The starting design is a 66-residue minibinder that lies against a largely helical surface of its target, a carboxymuconolactone decarboxylase from an unclassified Streptomyces. All structures and binding outcomes here are in silico predictions, not measurements.

Target: MSARTAAAVALLKESPETLDGFLKLSAIFESTTLDPHSRETVVLTVAERHQCHLCVDMHEAKMAALGPAPDAERLAAVRTFTLRVLASSGAVSDEDLAAFAKAGYTRRNALEVVLGVGTYTLSTFANRLTRAA

Starting binder: MIKEVLEKFKKYVDDDKIVEELFEENQKLVEEFFKKNKIDYESKGILLNYFKNPYAVTYLLDKVDQ

Structure prediction before any mutation:
């Protein structure tokens, strides 16, 4: 894991601006109002969708370290919403928004999902382009 | 110093609670390192969150080694 991470960072450093942007966005995403399990669910959903195996392994470890989620149904809702954002390029339906809200997420959380999608599309695309993943 | 602290952050990067404790213990040293290397951050909370990202910790260790 750490050797693969070091290789990924070395390849990403070819554009210091890209690496810097990713590090800043990920730190900001960690400060959002999404709870830790929801944040990792967004990231894992993006990593799986974009087939970044390094990212999946990394974030599965982070999810495991959080311990059991108190509300699996809620996490399923944010996973579904994240997939709908990805599939529609952000143009989710009113039904998608309503289902997300019914699960207890806010309009602010919907935007924070978008932040997570952008942040981790950046890293997953970079890892796949450079052959790190 | 800073290298030994960063190695601890790397070891525990997946455990948010331990990362938070390490940050509290070493905040001044970390802030001085970021200032020395001209790495901007908006708040102490954002600075802490760098250490939850394995890419960030790996990058910071590389800066120590030149």
């Amino acid at each position: 894991m750490s050797a693969r991470t070091a290789a990924a960072v070395a390849l990403l450093k070819e554009s210091p601006e890209t690496l810097d942007g990713f590090l800043k966005l990920s730190a900001i995403f960690e400060s959002t109002t999404l709870d830790p399990h929801s944040r990792e669910t967004v990231v894992l959903t993006v990593a799986e969708r974009h087939q970044c195996h390094l990212c999946v392994d990394m974030h599965e470890a982070k999810m495991a370290a959080l311990g059991p989620a108190p509300d699996a149904e809620r996490l399923a809702a944010v996973r579904t919403f994240t997939l709908r954002v990805l599939a529609s390029s952000g143009a989710v339906s009113d039904e998608d928004l309503a289902a997300f809200a019914k699960a207890g997420y806010t309009r602010r959380n919907a935007l924070e999902v978008v932040l997570g999608v952008g942040t981790y599309t950046l890293s997953t695309f970079a890892n796949r382009l450079t052959r790190a993943a | 110093m800073i290298k030994e602290v960063l190695e601890k952050f790397k070891k525990y990067v997946d455990d948010d609670k331990i990362v938070e404790e390490l940050f509290e213990e070493n905040q001044k040293l970390v802030e001085e390192f970021f200032k020395k290397n001209k790495i901007d951050y908006e708040s102490k909370g954002i600075l802490l969150n760098y250490f939850k990202n394995p890419y960030a910790v790996t990058y910071l260790l590389d800066k120590v080694d030149q």

The binder's fourth helix supplies much of the contact. Its Tyr55 nestles among the target's Thr5, Ala8, Val9, Leu12, Phe22 and Met58 and hydrogen-bonds to Asn127, while its Asp62 forms a salt bridge with the target's Lys13. From the third helix, Ile46, Asn49 and Tyr50 surround the target's Ala27, and in the next loop Asn53 hydrogen-bonds to the target's Ser26. Each mutant is compared with the reference, meaning the best design so far, and all swaps are in the binder.

## Mutant 1: Asp16Asn

If you make the Asp16Asn swap, predicted binding drops sharply. Asp16, in the second helix, sits near the target's Glu30, so removing its charge might be expected to relieve repulsion. Yet the mutant has no reliable docked position, which the original contacts do not explain. The starting design remains the reference.

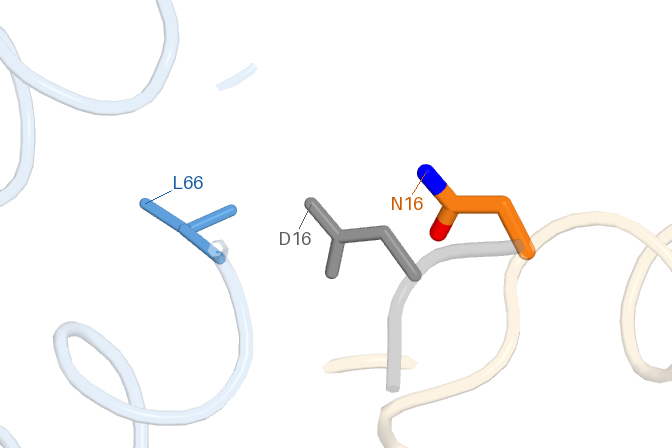
Asp16Asn near the target's Leu66, with the old side chain gray, the new one orange and target residues blue. These views use one predicted model apiece and draw its polar contacts as dashes; the discussion ignores those that don't recur across predictions.

## Mutant 2: Asp16Asn, Asn53Leu and Tyr59Met

Modeled together, Asp16Asn, Asn53Leu and Tyr59Met appear to impair binding severely, and no convincing complex forms. Leucine cannot make Asn53's side-chain hydrogen bond to the target's Ser26, and methionine lacks the broad ring that Tyr59 lays against the target's Lys13, Leu19 and Leu23. Since Asp16Asn is damaging alone, the cost of the other swaps is unknown. None is kept.

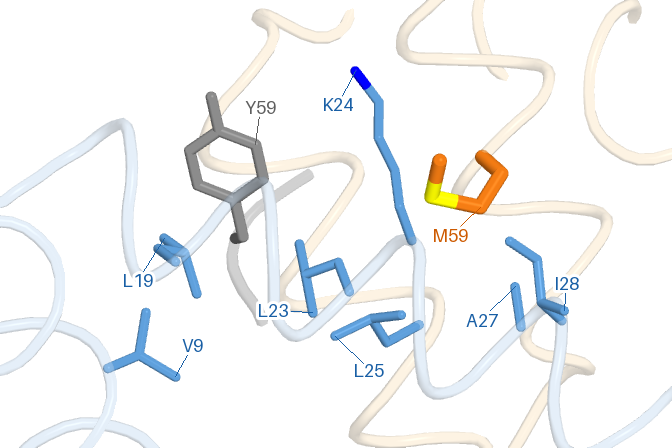
Tyr59Met laid onto the reference pose, with target residues including Leu19, Leu23 and Ala27.

## Mutant 3: Lys10Leu, Tyr50Arg and Ala56Ser

With Lys10Leu, Tyr50Arg and Ala56Ser in place, the binder falls far below the reference in predicted binding. Lys10, in the first helix, has no consistent partner, but Tyr50 and Ala56 both touch the target's Leu23. Polar replacements may suit that greasy patch poorly, although the mutant's placement is uncertain and no single swap can be blamed. All are dropped.

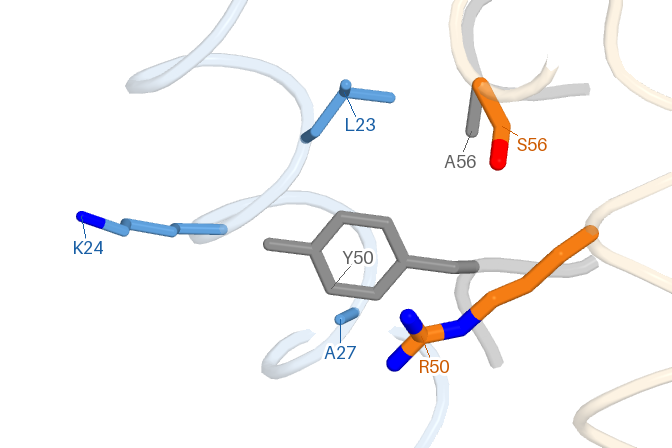
Tyr50Arg and Ala56Ser beside the target's Leu23, Lys24 and Ala27.

## Mutant 4: Lys52Met

For predicted binding, Lys52Met is very harmful. Lys52, at the end of the third helix, hydrogen-bonds through its backbone to the target's Lys62. Methionine has the same backbone, yet the mutant finds no settled pose. The positive charge may therefore matter, perhaps because the target's Glu30 is nearby. Lysine stays.

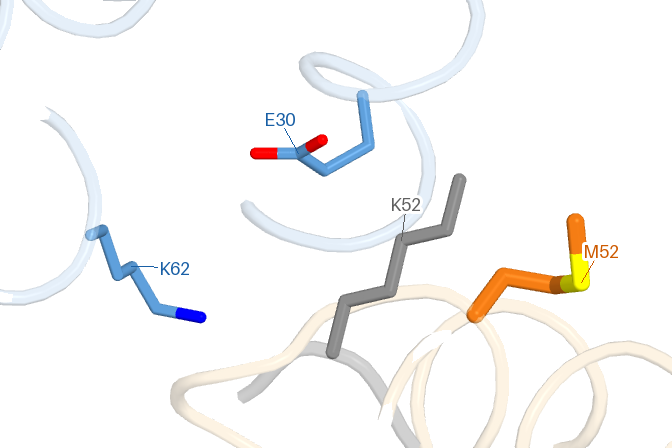
Lys52Met laid onto the reference pose, near the target's Glu30 and Lys62.

## Mutant 5: Asp14Phe

The predicted effect of Asp14Phe on binding is positive. This loop residue gives up a salt bridge with the target's Lys62 and instead packs against the target's Met58, Ala61 and Lys62. The binder's Val13 also loses its backbone hydrogen bond to that lysine.

An exposed salt bridge competes with water and is often worth little, so covering nonpolar surface, including the lysine's hydrocarbon stem, plausibly pays more. This mutant becomes the reference.

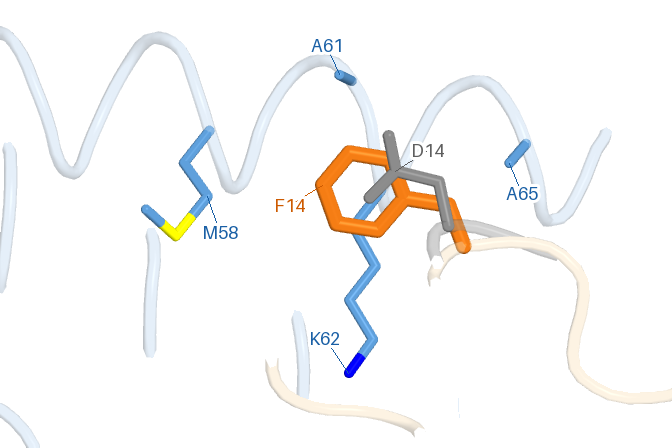
Asp14Phe against the target's Met58, Ala61, Lys62 and Ala65.

## Mutant 6: Lys35Glu

Introducing Lys35Glu lowers the binder's predicted affinity. Neither side chain makes lasting contact with the target from this spot in the second helix, so the interface offers no direct explanation. Reversing a charge could alter long-range electrostatics or the binder's own stability. The swap is discarded.

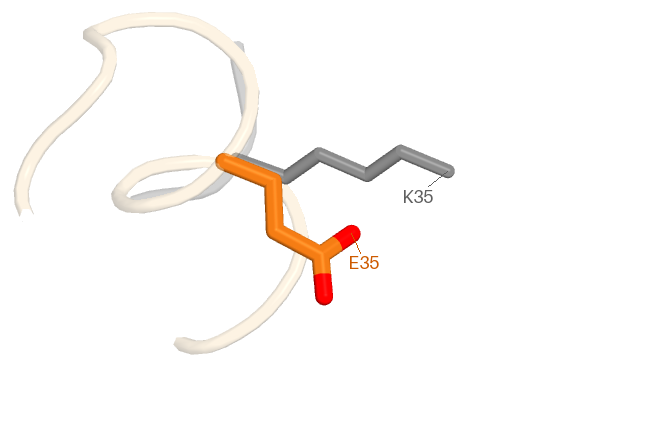
Lys35Glu, with no target residue close enough to draw.

## Mutant 7: Lys10Glu

If you make Lys10Glu, computed binding goes down. In the current reference, Lys10 rests against the target's Met1, and glutamate does too. With the contact preserved, the charge reversal is the likelier cause, though no specific repulsive partner is evident. Lys10 is retained.

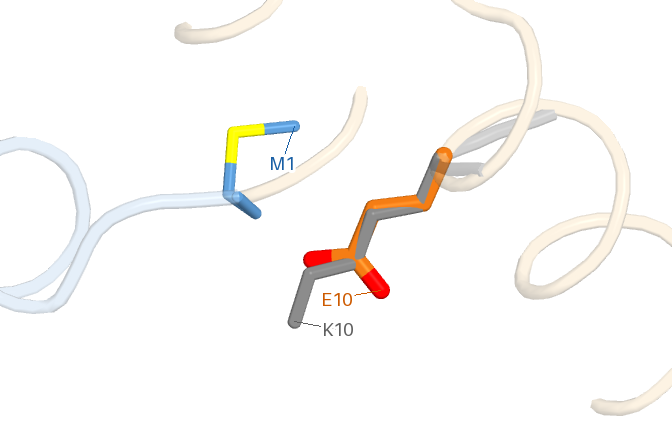
Lys10Glu next to the target's Met1.

## Mutant 8: Gly45Glu

Modeling Gly45Glu appears to leave binding essentially unaffected. Gly45, in the third helix, has no regular target contact, and glutamate only grazes the target's Ser31. Meanwhile, the binder's Lys10 and Pro54 lose touch with the target's Met1. This edge of the interface seems to have room for a side chain without rewarding this one, and the reference stands.

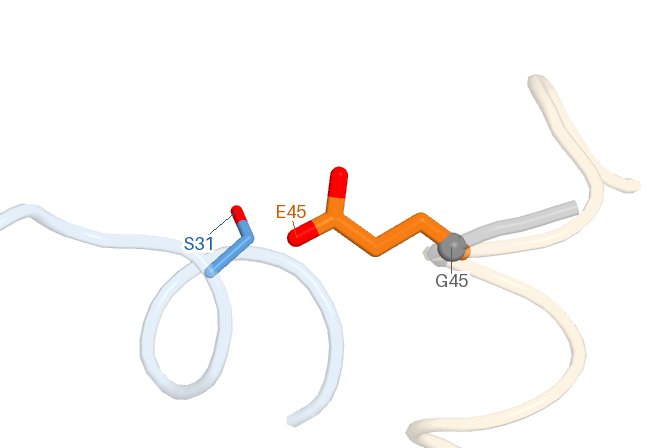
Gly45Glu near the target's Ser31.

## Mutant 9: Tyr55Met

With Tyr55Met in place, the binder is predicted to underperform the reference. Methionine still reaches the target's Ala8, Val9, Phe22 and Met58, but loses Leu12 and the hydrogen bond to Asn127. The binder's Tyr59 also slips off the target's Lys13. Being hydrophobic seems insufficient here: tyrosine, which stays, both fills the pocket and offers a hydroxyl to a polar partner.

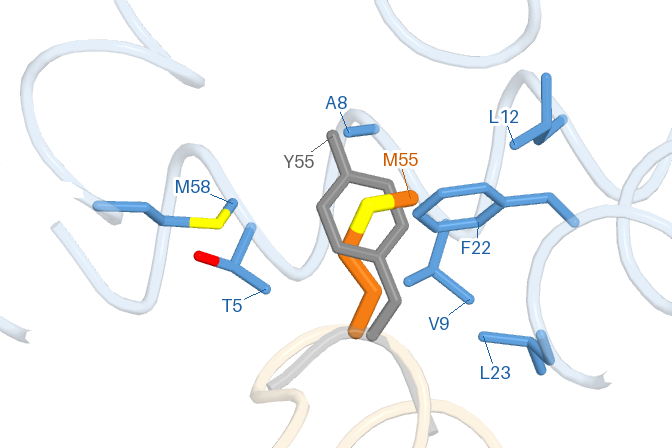
Tyr55Met among target residues including Ala8, Val9, Leu12, Phe22 and Met58.

## Mutant 10: Lys10Gln

For predicted binding, Lys10Gln is of little consequence. Glutamine lies against the target's Met1 just as lysine does. Read alongside Lys10Glu, this suggests that the position can do without a positive charge but tolerates a negative one poorly. With nothing gained, the reference keeps lysine.

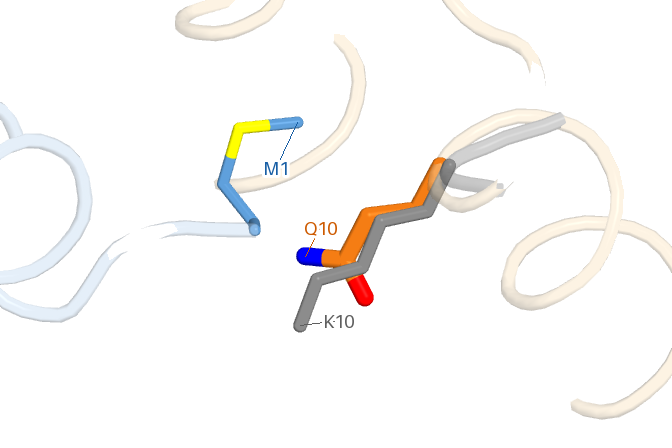
Lys10Gln next to the target's Met1.

## Mutant 11: Asn49Glu

The computed effect of Asn49Glu is strongly negative. Asn49 hydrogen-bonds to the backbone of the target's Ala27 and sits against Ala27 and Glu30, whereas the mutant cannot be placed with confidence. Glutamate has no side-chain hydrogen to donate to a backbone carbonyl and would bring like charge toward that Glu30. Either could account for the loss, and Asn49 stays.

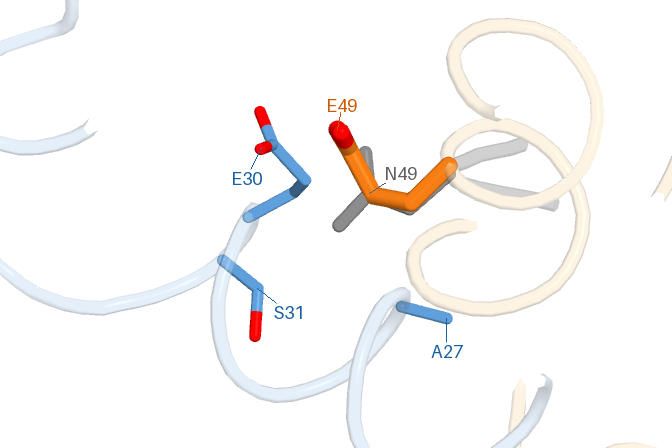
Asn49Glu beside the target's Ala27, Glu30 and Ser31.

## Mutant 12: Tyr55Phe, Ala56Gly and Tyr59Leu

Introducing Tyr55Phe, Ala56Gly and Tyr59Leu greatly decreases predicted affinity, leaving no trustworthy pose. Each trims the fourth helix's binding face. Phenylalanine lacks the hydroxyl for the target's Asn127, glycine removes the methyl touching the target's Leu23 and tends to loosen helices, and leucine offers less surface than Tyr59. Their shares cannot be separated, and none is carried forward.

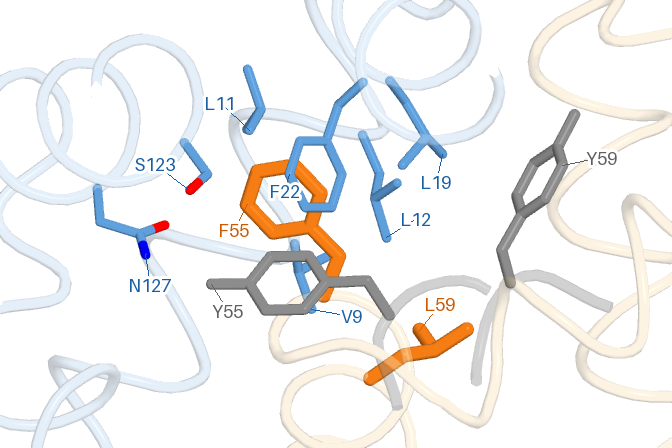
Tyr55Phe and Tyr59Leu with target residues including Val9, Leu12, Leu19, Phe22 and Asn127.

## Mutant 13: Phe14Asp, Gln27Pro and Asn49Ser

If you make Phe14Asp, Gln27Pro and Asn49Ser together, predicted binding falls steeply and the docking becomes uncertain. The first undoes the earlier gain at position 14. The binder's Gln27 has no stable target contact, but proline could kink the second helix, and serine may be too short to reproduce Asn49's hydrogen bond to the target's Ala27. Any of these could contribute, and the reference is unchanged.

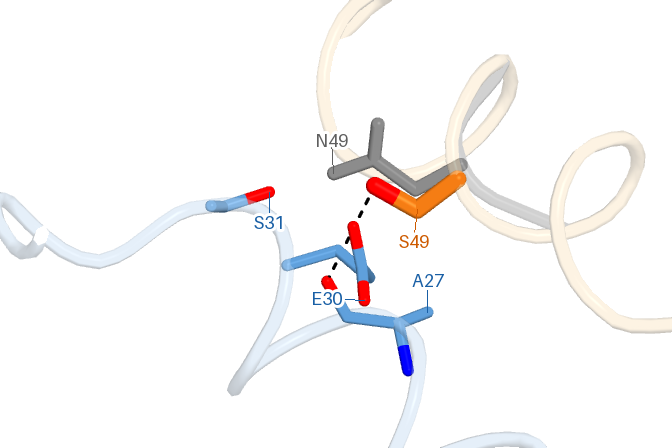
Asn49Ser beside the target's Ala27, Glu30 and Ser31.

## Mutant 14: Ala56Val

The swap modeled here is Ala56Val, and it appears to weaken binding drastically. Ala56 tucks against the target's Leu23, and with valine there is no dependable binding arrangement. The space is probably too tight for a branched side chain, and valine is also less comfortable in a helix. Alanine is kept.

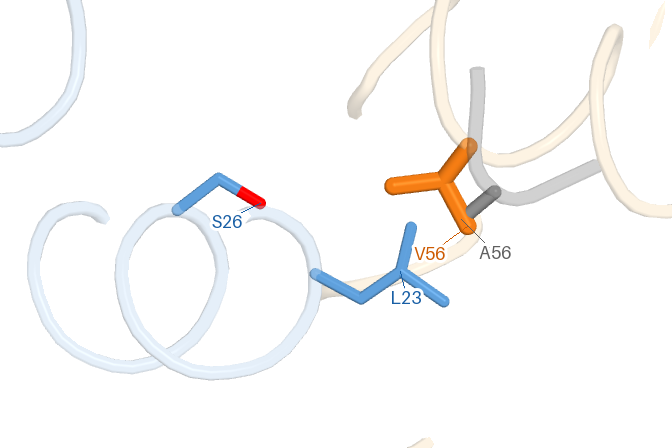
Ala56Val near the target's Leu23 and Ser26.

## Mutant 15: Asp16Tyr, Leu47Ala and Lys52Arg

With Asp16Tyr, Leu47Ala and Lys52Arg in place, the binder is predicted to outperform the reference. Where Asp16 merely brushes the target's Leu66, tyrosine packs against the target's Pro36, Lys62 and Leu66 and hydrogen-bonds to its Glu30 and Arg39. Arg52 keeps the backbone bond to the target's Lys62 and adds contact with Glu30. Position 47, in the third helix, stays off the interface. Elsewhere, the binder's Tyr55 picks up the target's Thr5, while Phe14 loses the target's Met58.

Tyrosine's ring and hydroxyl look well matched to this mixed nonpolar and charged patch, but no swap is tested alone, so the gain belongs to the set. All three enter the new reference.

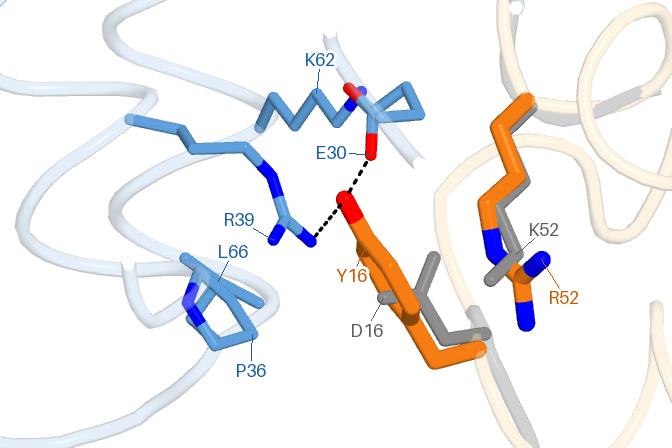
Asp16Tyr and Lys52Arg with the target's Glu30, Pro36, Arg39, Lys62 and Leu66.

## Mutant 16: Thr58Val

For computed binding, Thr58Val is harmful. Valine preserves this fourth-helix residue's contacts with the target's Ala6 and Val9 and adds Met1. The binder's Phe14 regains the target's Met58, but Arg52 parts from the target's Glu30. A small shift of the binder might be responsible, though the contacts give no clear answer. Threonine stays despite valine's extra packing.

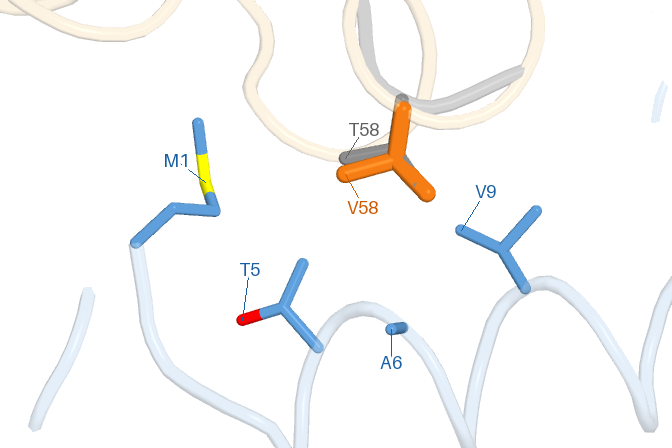
Thr58Val among the target's Met1, Thr5, Ala6 and Val9.

## Mutant 17: Lys10Glu

On the updated reference, the predicted effect of Lys10Glu is strongly negative. Lys10 now only skims the target's Met1, yet the glutamate mutant has no well-defined pose. So faint a contact cannot explain this, but the result again suggests that negative charge is unwelcome here. The swap is dropped.

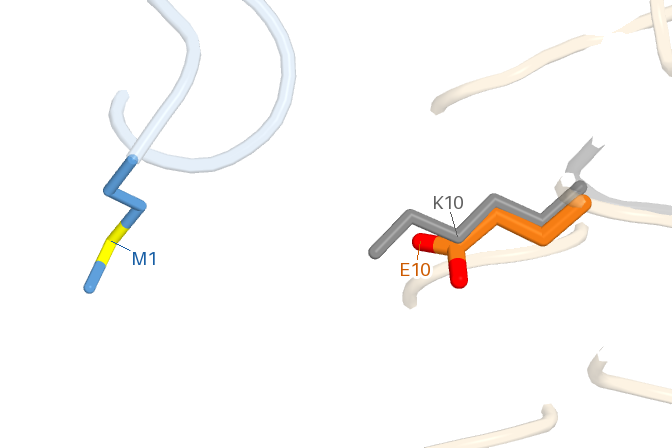
Lys10Glu near the target's Met1.

## Mutant 18: Arg52Asn

Introducing Arg52Asn greatly reduces predicted affinity. The backbone hydrogen bond to the target's Lys62 survives, but the shorter, neutral side chain no longer reaches the target's Glu30. Together with Lys52Met, this suggests that position 52 needs a long, positively charged side chain. Arginine remains.

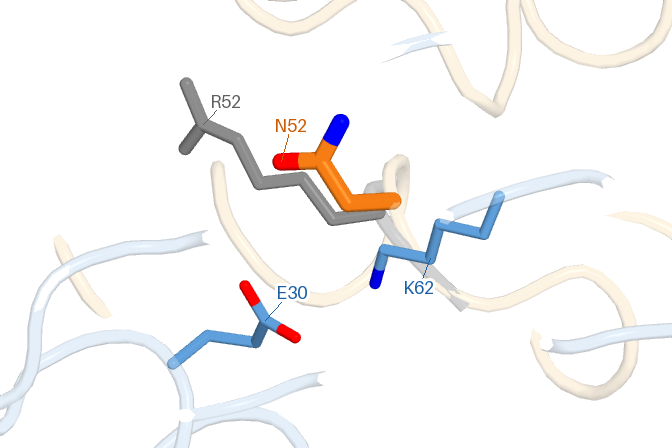
Arg52Asn near the target's Glu30 and Lys62.

## Mutant 19: Pro54Phe

If you make Pro54Phe, predicted binding plummets. Pro54 begins the fourth helix and fits against the target's Met1 and Met58, while the mutant yields no credible complex. A large ring may not fit, and losing proline's rigidity may unsettle the neighboring Tyr55. Proline is kept.

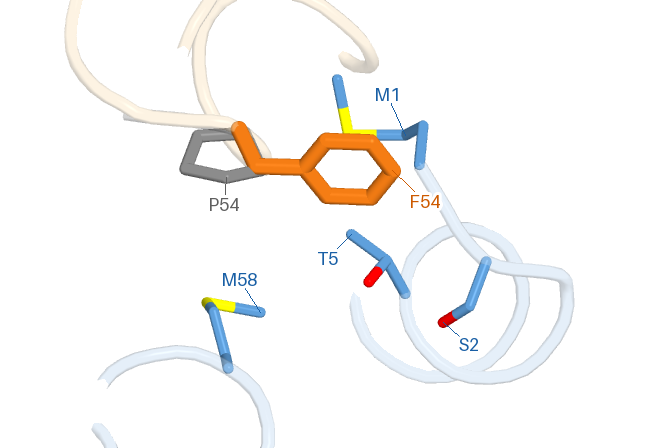
Pro54Phe laid onto the reference pose, near the target's Met1, Ser2, Thr5 and Met58.

## What this target wants

The best design overall is mutant 15, which carries Asp14Phe, Asp16Tyr, Leu47Ala and Lys52Arg. It has a confidently modeled interface and is predicted to bind far better than the starting design.

Final binder: MIKEVLEKFKKYVFDYKIVEELFEENQKLVEEFFKKNKIDYESKGIALNYFRNPYAVTYLLDKVDQ

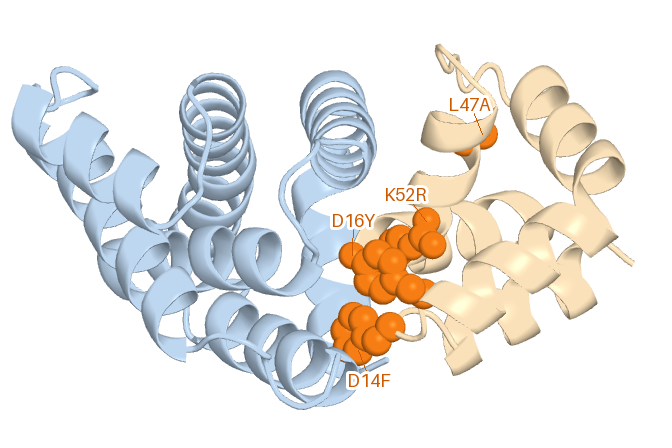
The final complex, with the target pale blue, the binder pale orange and side chains that differ from the start as orange spheres.

The predictions favor a closely fitted fourth helix: compact Pro54, Tyr55 filling the hydrophobic pocket and bonding to the target's Asn127, small Ala56 against the target's Leu23, and threonine over valine at 58. Beside it, they favor a hydrogen-bond donor, Asn49, at the target's Ala27 backbone and a long basic residue at 52 near the target's Glu30. The binder's Ile46, Tyr50, Asn53, Tyr59 and Asp62 complete this face, though none is tested alone.

Around the target's Lys62, the predictions favor aromatic packing by Phe14 and, with less direct evidence, Tyr16. They disfavor glutamate at binder positions 10, 35 and 49, asparagine at 16, neutral side chains at 52, methionine at 55, and added bulk at 54 or 56.